A lysine on a loop of the target met the starting nanobody in three ways at once: through a salt bridge, a hydrogen bond to the nanobody's backbone, and packing against a proline. The target was a ChsH2 C-terminal OB-fold domain-containing protein from Leptospiraceae, possibly one domain of it. All structures and effects on binding here are a model's plausible predictions, not measurements.

Target sequence: MNTSGELGRTIPAVKCKDCGTPHPKGIAACPACGSMNLEDYEARGTGAIYTYSVNTFVPMGKHKARAPYCMAVVETDDKMRITAIVEMPDANTAKIGDKVQFKAYEDKLTPIFERV

Starting nanobody: QVQLVESGGGLVQPGGSLRLSCAASGIISDIYYMGWYRQAPGKQRELVARSDHLGILIYADSVKGRFTISRDNDKSTVYLQMNSLKPEDTAVYYCNITYDDGYSPEPVASWGQGTQVTVSS

Structure prediction before any mutation:
């Protein structure tokens, strides 16, 4: 237990082997330096909302309906920025700086966080 | 499985404009990332512009304010509008998507073959 149990759930992600910056899964190249040398990395699953919007109409999918919901860029404690859905009881209470914890990927690659 | 075909490259004078197109054919259930990358001679391929499936855009610092990524309404074609072109923009430009094909257990990625952009007087 070196990340999830002590620091919350980790995020399966990638790290650039050339510049060391962490990034979400599924990208083709490092946005910081352009390198395609990406290795698997377990990012910290705790962080905060960096910016957000609240979507009041959400199409149903194989994942789940959650209108209204918060869509956010989360900055993890190890400084990865990741675009995700942030679950909370009332999405209209979302604000920058809210503490969040990674929950899971849904639909293969859609990151879900929950407000702590 | 998805085929990507880039077009719109060519030779252009400094200060000129080009619009690159990337046409996708095949079955796409959902797109997670779509973007443009470039590789100049002797350099590594680098990100130029990318959109994620929630609509957040990233641009390389060297192209901010000059290049715009977009897609059409049917989501089968991705564009890169390149304005105020400089000799430093000379490269082969590639399209890439990471997508759900509707049946594979993992996300799938496809690259195009590339289109040459040359900015020279």
């Amino acid at each position: 237990m070196n990340t999830s149990g002590e620091l919350g759930r980790t995020i399966p992600a990638v790290k650039c082997k050339d510049c060391g910056t962490p990034h979400p899964k599924g990208i083709a190249a490092c946005p910081a330096c352009g390198s395609m040398n990406l290795e698997d990395y377990e990012a910290r699953g705790t962080g905060a909302i960096y910016t957000y919007s609240v979507n009041t109409f959400v199409p149903m999918g194989k994942h789940k309906a959650r209108a209204p919901y918060c869509m956010a860029v989360v900055e993890t404690d190890d400084k990865m920025r990741i675009t995700a859905i942030v679950e909370m009881p009332d999405a209209n209470t979302a604000k920058i700086g809210d503490k969040v914890q990674f929950k899971a990927y849904e639909d293969k690659l859609t990151p879900i966080f929950e407000r702590v | 499985q998805v085929q990507l075909v880039e077009s719109g490259g060519g030779l252009v004078q400094p200060g000129g404009s080009l619009r690159l197109s990337c046409a996708a054919s095949g079955i796409i259930s959902d797109i997670y990332y779509m973007g443009w990358y470039r590789q100049a001679p002797g350099k590594q391929r680098e990100l130029v512009a990318r959109s994620d499936h929630l609509g957040i855009l990233i641009y390389a610092d060297s192209v901010k304010g000059r290049f715009t990524i977009s897609r059409d309404n049917d989501k089968s074609t991705v564009y890169l509008q390149m304005n105020s072109l400089k000799p430093e923009d000379t490269a082969v430009y590639y399209c890439n998507i990471t997508y759900d094909d509707g049946y594979s257990p993992e996300p799938v990625a496809s690259w195009g073959q590339g289109t040459q952009v040359t900015v020279s007087s």

Numbering is sequential along each chain, not by an antibody scheme. The binder's CDR3 held that lysine, Lys108, and its neighbour Leu109. CDR2 lay against the target strands bearing Met71 and Thr83, while framework residues covered target Ala28, Ala29, Pro31 and Met36. Each variant was compared with the reference, the best design up to that point.

## Variant 1

Y33V/H53V/N96H/T98F was predicted to bind better and became the reference. In CDR3, Phe98 gave up threonine's hydrogen bond to the backbone of target Gly26 but spanned Lys25, Gly26 and Leu109, while His96 settled against target Ala28. Val53 in CDR2 traded a hydrogen bond to target Thr110 for packing on Leu109, and Val33 in CDR1 lost most of tyrosine's contact. Added nonpolar packing may explain the gain, though no single mutation can be credited.

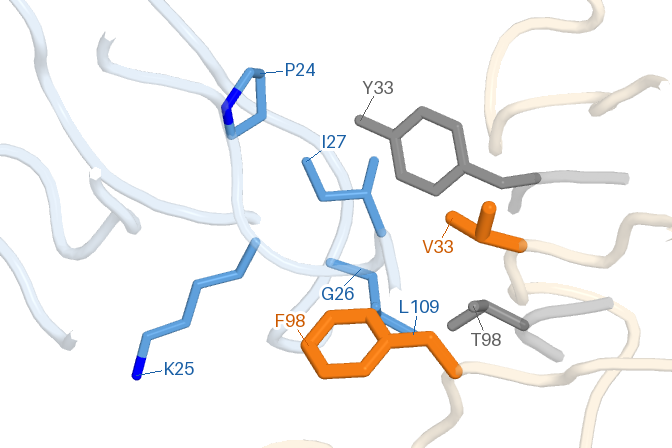
T98F and Y33V near target Lys25, Gly26, Ile27 and Leu109, with old side chains gray, new ones orange and target residues blue. Only one of the repeated predictions is pictured each time, with dashes for its possible hydrogen bonds; only those that persist from model to model count as bonds in the text.

## Variant 2

R50K/L54I/I56L/P107V brought a large predicted loss. In the reference, CDR2's Arg50 touched target Ile27, Leu54 and Ile56 covered the strands around target Thr83, and CDR3's Pro107 rested on target Lys108 and Leu109. The variant could not be placed reliably, so contacts cannot show which of these conservative changes mattered.

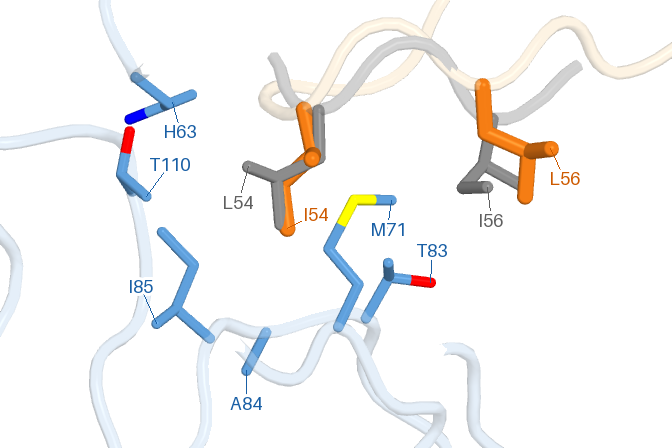
L54I and I56L near target Met71, Thr83, Ala84 and Ile85.

## Variant 3

I31V/Y32E/V53H/F98V was predicted to bind far worse. All four original residues had reached target Leu109, though Tyr32 only faintly. Smaller or more polar side chains might cover that leucine poorly, but the modelled complex was too uncertain to confirm this.

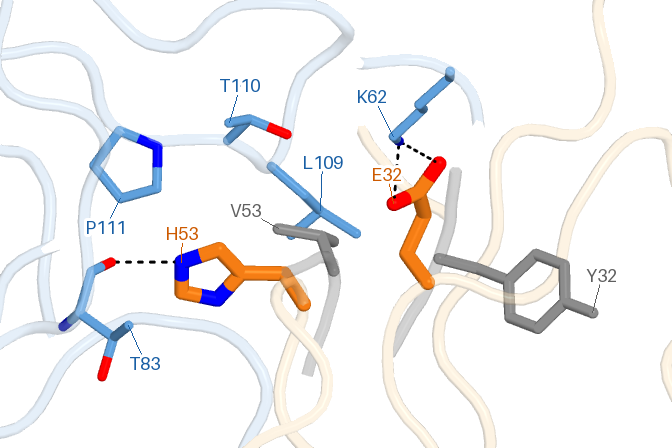
V53H and Y32E near target Leu109, Thr110 and Pro111.

## Variant 4

S29D/P105I was predicted to be strongly deleterious. Position 29 in CDR1 had no lasting contact before or after, and position 105 in CDR3 only grazed target Lys108 either way. The contacts do not explain the loss, although proline may have helped shape the loop.

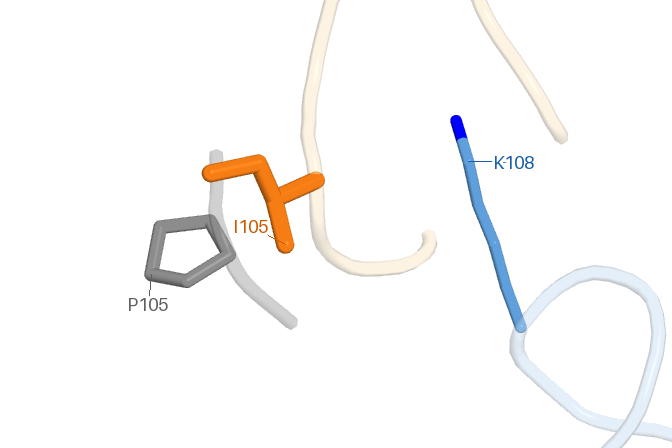
P105I beside target Lys108.

## Variant 5

R50T/I56V was predicted to strengthen binding, and both mutations were carried forward. Each shortened a CDR2 side chain: Thr50 kept only a trace of arginine's contact with target Ile27, and Val56 rested on target Thr83 as isoleucine had. No new contact accounts for the gain, but the extra bulk was apparently dispensable.

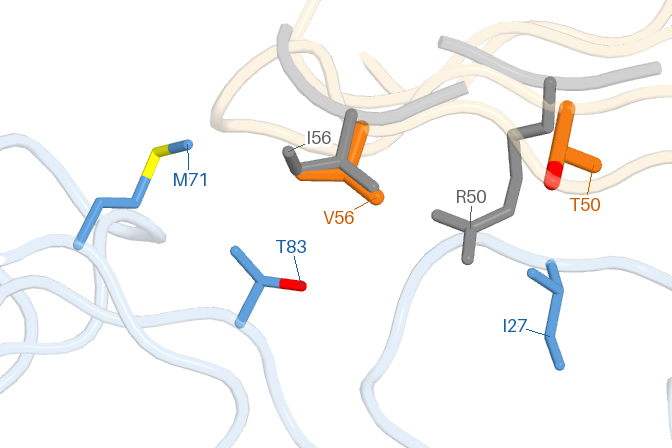
I56V and R50T near target Ile27, Met71 and Thr83.

## Variant 6

L54M/P105W was predicted to weaken binding greatly. Leu54 had fitted against target Met71, Thr83, Ala84 and Ile85. Methionine left the last two for Tyr52, Ala72 and Val73, and the binder shifted, losing the salt bridge from its Asp30 to target Lys62. Trp105 merely brushed target Lys108. The longer side chain at 54 may have displaced CDR2, though removing Pro105 could also have contributed.

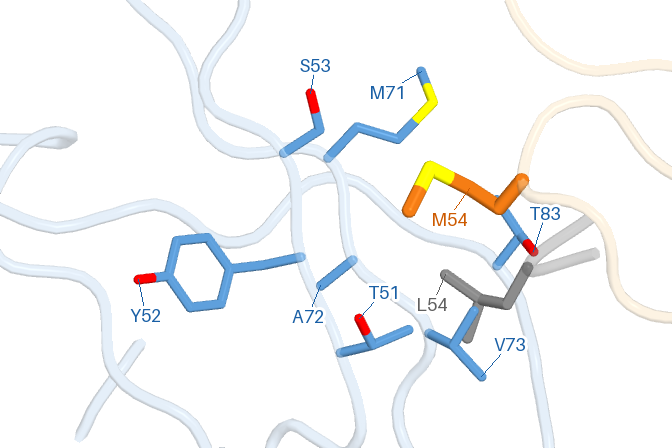
L54M near target Tyr52, Met71, Val73 and Thr83, with the old binder laid onto the new pose.

## Variant 7

V53H/V56T/H96N/F98V gave a predicted loss. His53 and Thr56 replaced packing with hydrogen bonds to target Thr110 and Thr83, respectively. Asn96 let go of target Ala28, and Val98 kept target Gly26 but fell short of Lys25 and Leu109. The new bonds seemingly did not repay the lost packing, perhaps because polar groups must shed water to form them.

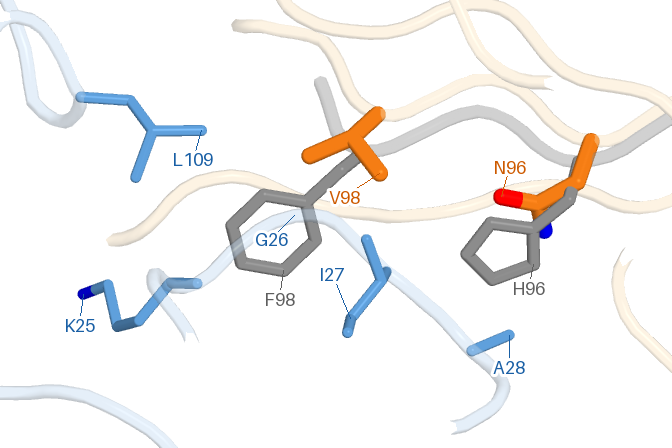
F98V and H96N near target Lys25, Gly26, Ala28 and Leu109.

## Variant 8

Y32W/V56S was predicted to bind worse. In CDR1, Trp32 lost tyrosine's hydrogen bond to the backbone of target Asp107 and lay across Leu109, Thr110 and Pro111. Binder Val53 lost its contacts there, possibly crowded out by the larger ring. Ser56 gained a hydrogen bond to target Thr83, but binder Asp52 lost its own.

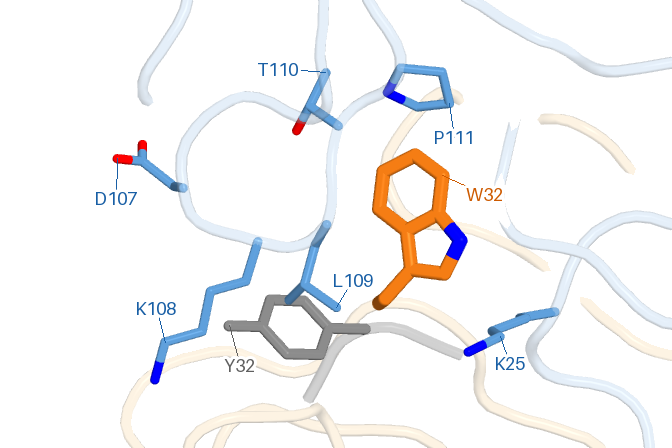
Y32W near target Asp107, Leu109, Thr110 and Pro111.

## Variant 9

Y32F/F98I was predicted to be deleterious. Lacking the hydroxyl, Phe32 stayed against target Lys108 and Leu109 but could not bond to Asp107. Ile98 touched only target Gly26, as valine had, suggesting that a β-branched side chain cannot match the ring's reach to Lys25 and Leu109.

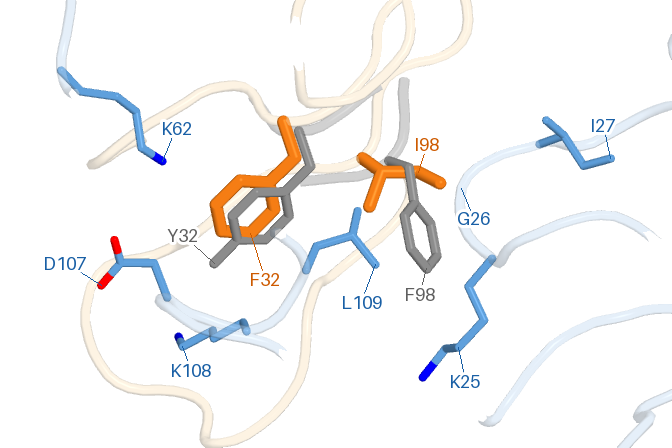
Y32F and F98I near target Gly26, Asp107, Lys108 and Leu109.

## Variant 10

A large predicted loss followed Y32L/V33P/F98Y/S104T. Of tyrosine's target partners, Leu32 kept only Leu109, and Tyr98 lost target Lys25. Pro33 added contact with Leu109, while Thr104 preserved the bond from its backbone to target Lys108. These modest changes hardly explain so large an effect, though proline may have strained CDR1.

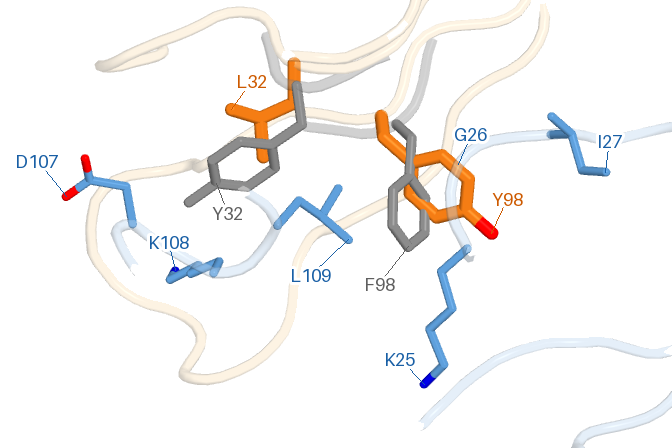
F98Y and Y32L near target Lys25, Gly26, Asp107 and Leu109.

## Variant 11

D100E/P105D was predicted to bind much worse. Asp100 in CDR3 had formed the salt bridge with target Lys108, yet neither Glu100 nor Asp105 held any steady contact. Polar contacts from binder Asp30, Tyr32 and Asp52 vanished too. Negative charge near the lysine was apparently not enough without suitable reach and loop shape.

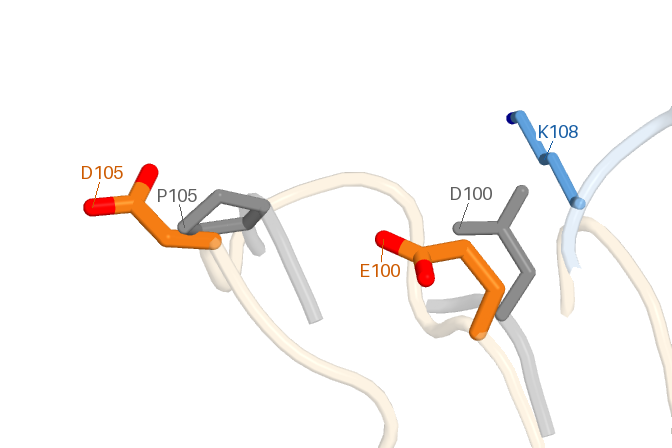
D100E and P105D beside target Lys108.

## Variant 12

T50R/H96N, restoring two starting residues, was predicted to weaken binding sharply. Arg50 regained target Ile27, but Asn96 scarcely reached target Ala28, and CDR1 lost its polar links to target Lys62 and Asp107. The result fits a preference for the smaller residue at 50, the ring at 96, or both.

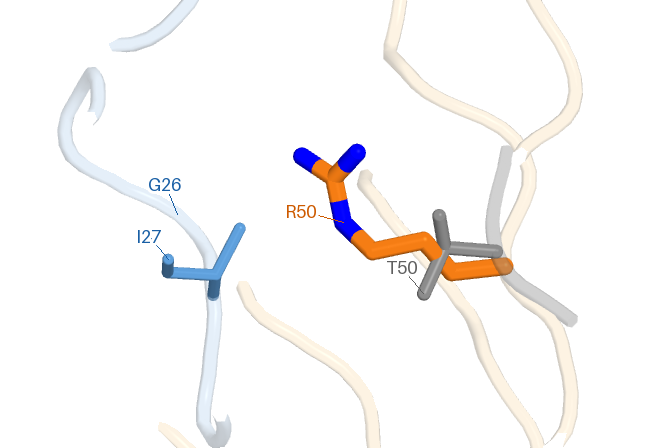
T50R near target Gly26 and Ile27.

## Variant 13

For D52R/L54I/V56I/P105R, the prediction was a loss. Arg52 abandoned aspartate's hydrogen bond to target Thr83 for the backbone of Pro24 and Lys25. Ile54 gained target Thr110 but lost Thr83 and Ile85, Ile56 only skimmed Thr83, and Arg105 stayed marginal to target Lys108. CDR2's loosened hold on Thr83 is a plausible cause.

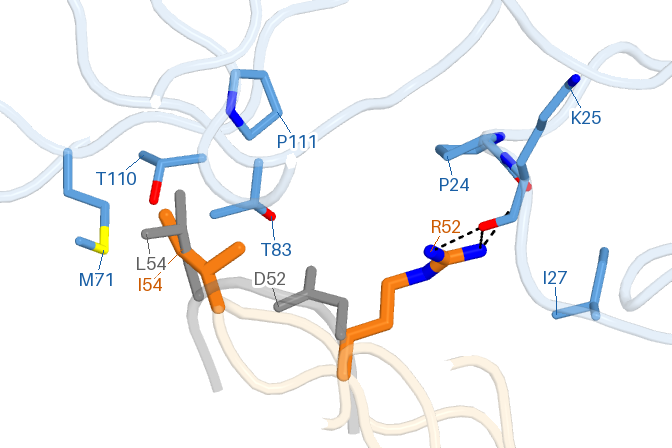
L54I and D52R near target Pro24, Lys25, Met71 and Thr83.

## Variant 14

L54T alone was predicted to be strongly deleterious. Where leucine had covered target Met71, Thr83, Ala84 and Ile85, threonine reached only Thr83. Nearby, binder Asp52 lost its hydrogen bond and Val53 its contact with target Thr110. This largely hydrophobic patch probably needs more nonpolar bulk than a short, hydroxyl-bearing side chain supplies.

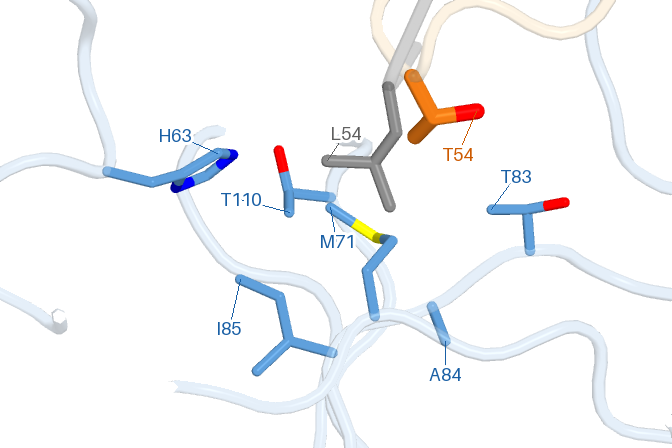
L54T near target Met71, Thr83, Ala84 and Ile85.

## Variant 15

Y32Q/F98Y was predicted to be neutral and was not kept. Gln32 bonded to the backbone of target Lys108 instead of Asp107 and lay against Tyr105 and Leu109. Tyr98 held target Lys25 and Gly26 but lost Leu109, which binder Asp30 now touched. Gains and losses may have cancelled.

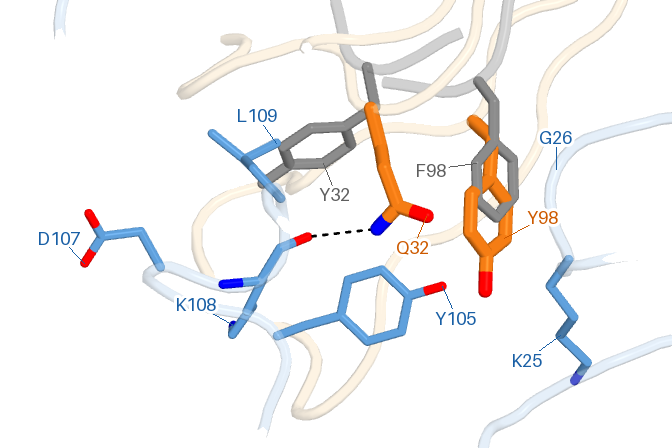
Y32Q and F98Y near target Lys25, Gly26, Tyr105, Lys108 and Leu109.

## Variant 16

Y32G produced a predicted gain and became the reference. Glycine gave up the hydrogen bond to target Asp107 and nearly all packing on Lys108 and Leu109, while binder Asp30 and Pro107 closed onto Leu109. Removing the ring, or freeing the backbone, may have let the loops settle better. The earlier losses involving position 32 therefore cannot simply be blamed on the missing tyrosine bond.

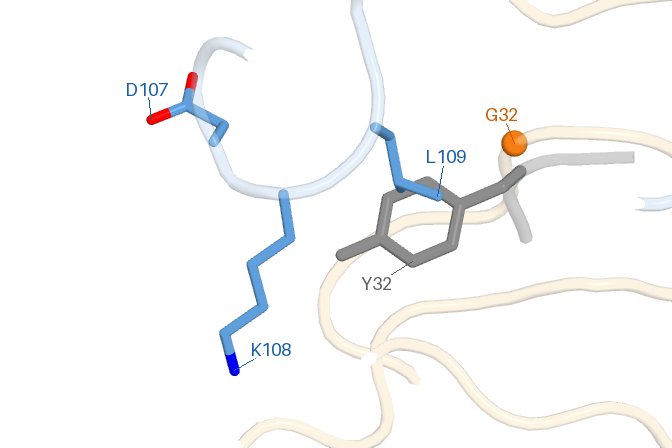
Y32G near target Asp107, Lys108 and Leu109.

## Variant 17

D100N left predicted binding about the same, and the reference stood. Asn100 exchanged the salt bridge and packing with target Lys108 for a hydrogen bond to the Asp107 backbone and contact with Leu109. The charge thus seemed replaceable when a side chain of similar size found other partners.

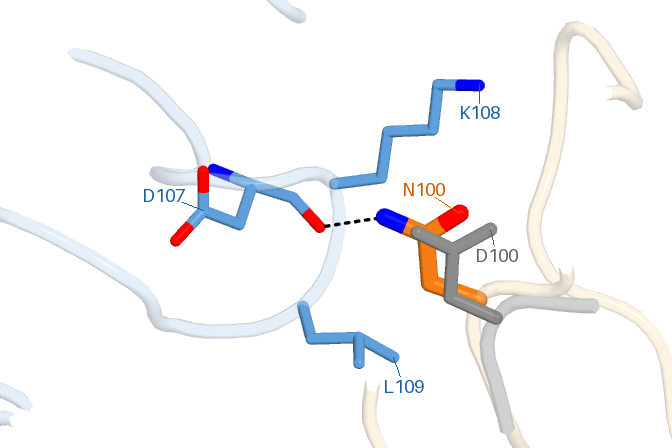
D100N near target Asp107, Lys108 and Leu109.

## The resulting design

The best design carried Y32G/Y33V/R50T/H53V/I56V/N96H/T98F. It was predicted to bind far better than the starting nanobody, and its interface was modelled with confidence.

Final sequence: QVQLVESGGGLVQPGGSLRLSCAASGIISDIGVMGWYRQAPGKQRELVATSDVLGVLIYADSVKGRFTISRDNDKSTVYLQMNSLKPEDTAVYYCHIFYDDGYSPEPVASWGQGTQVTVSS

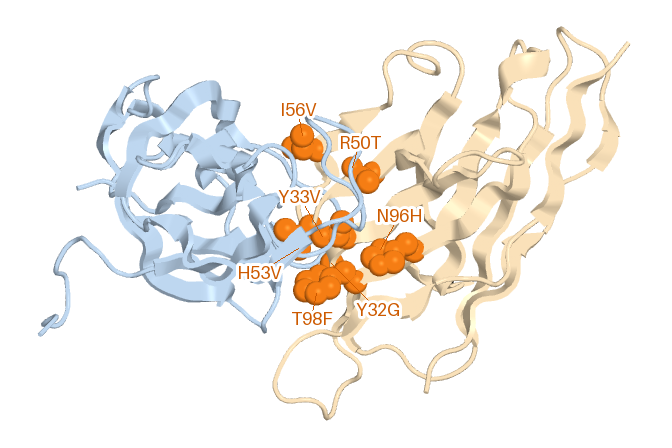
The final complex, with the target pale blue, the binder pale orange and side chains that differ from the start as orange spheres.

## What this target wants

The predictions favored leucine at binder position 54, against target Met71, Thr83, Ala84 and Ile85. Threonine there was costly by itself, and methionine and isoleucine appeared only in losing combinations. Around it, the favored CDR2 had Asp52 bonded to target Thr83, compact valines at 53 and 56, and threonine at 50.

In CDR3, the predictions favored an aromatic ring at 98, with phenylalanine bridging target Lys25, Gly26 and Leu109, and histidine at 96 over target Ala28, although neither was tested alone. Position 100 accepted aspartate or asparagine, while Ser104 and Pro107 held target Lys108. In CDR1, glycine was preferred to tyrosine at 32, and Asp30 paired with target Lys62. Framework Tyr37, Arg45 and Trp111 covered target Ala28, Ala29 and Met36 but were never varied.

On the weaker evidence of combined mutations, the predictions argued against β-branched residues at 98, polar replacements at 53 and 56, and any replacement of Pro105, which hardly touched the target yet was changed only in variants predicted to bind worse.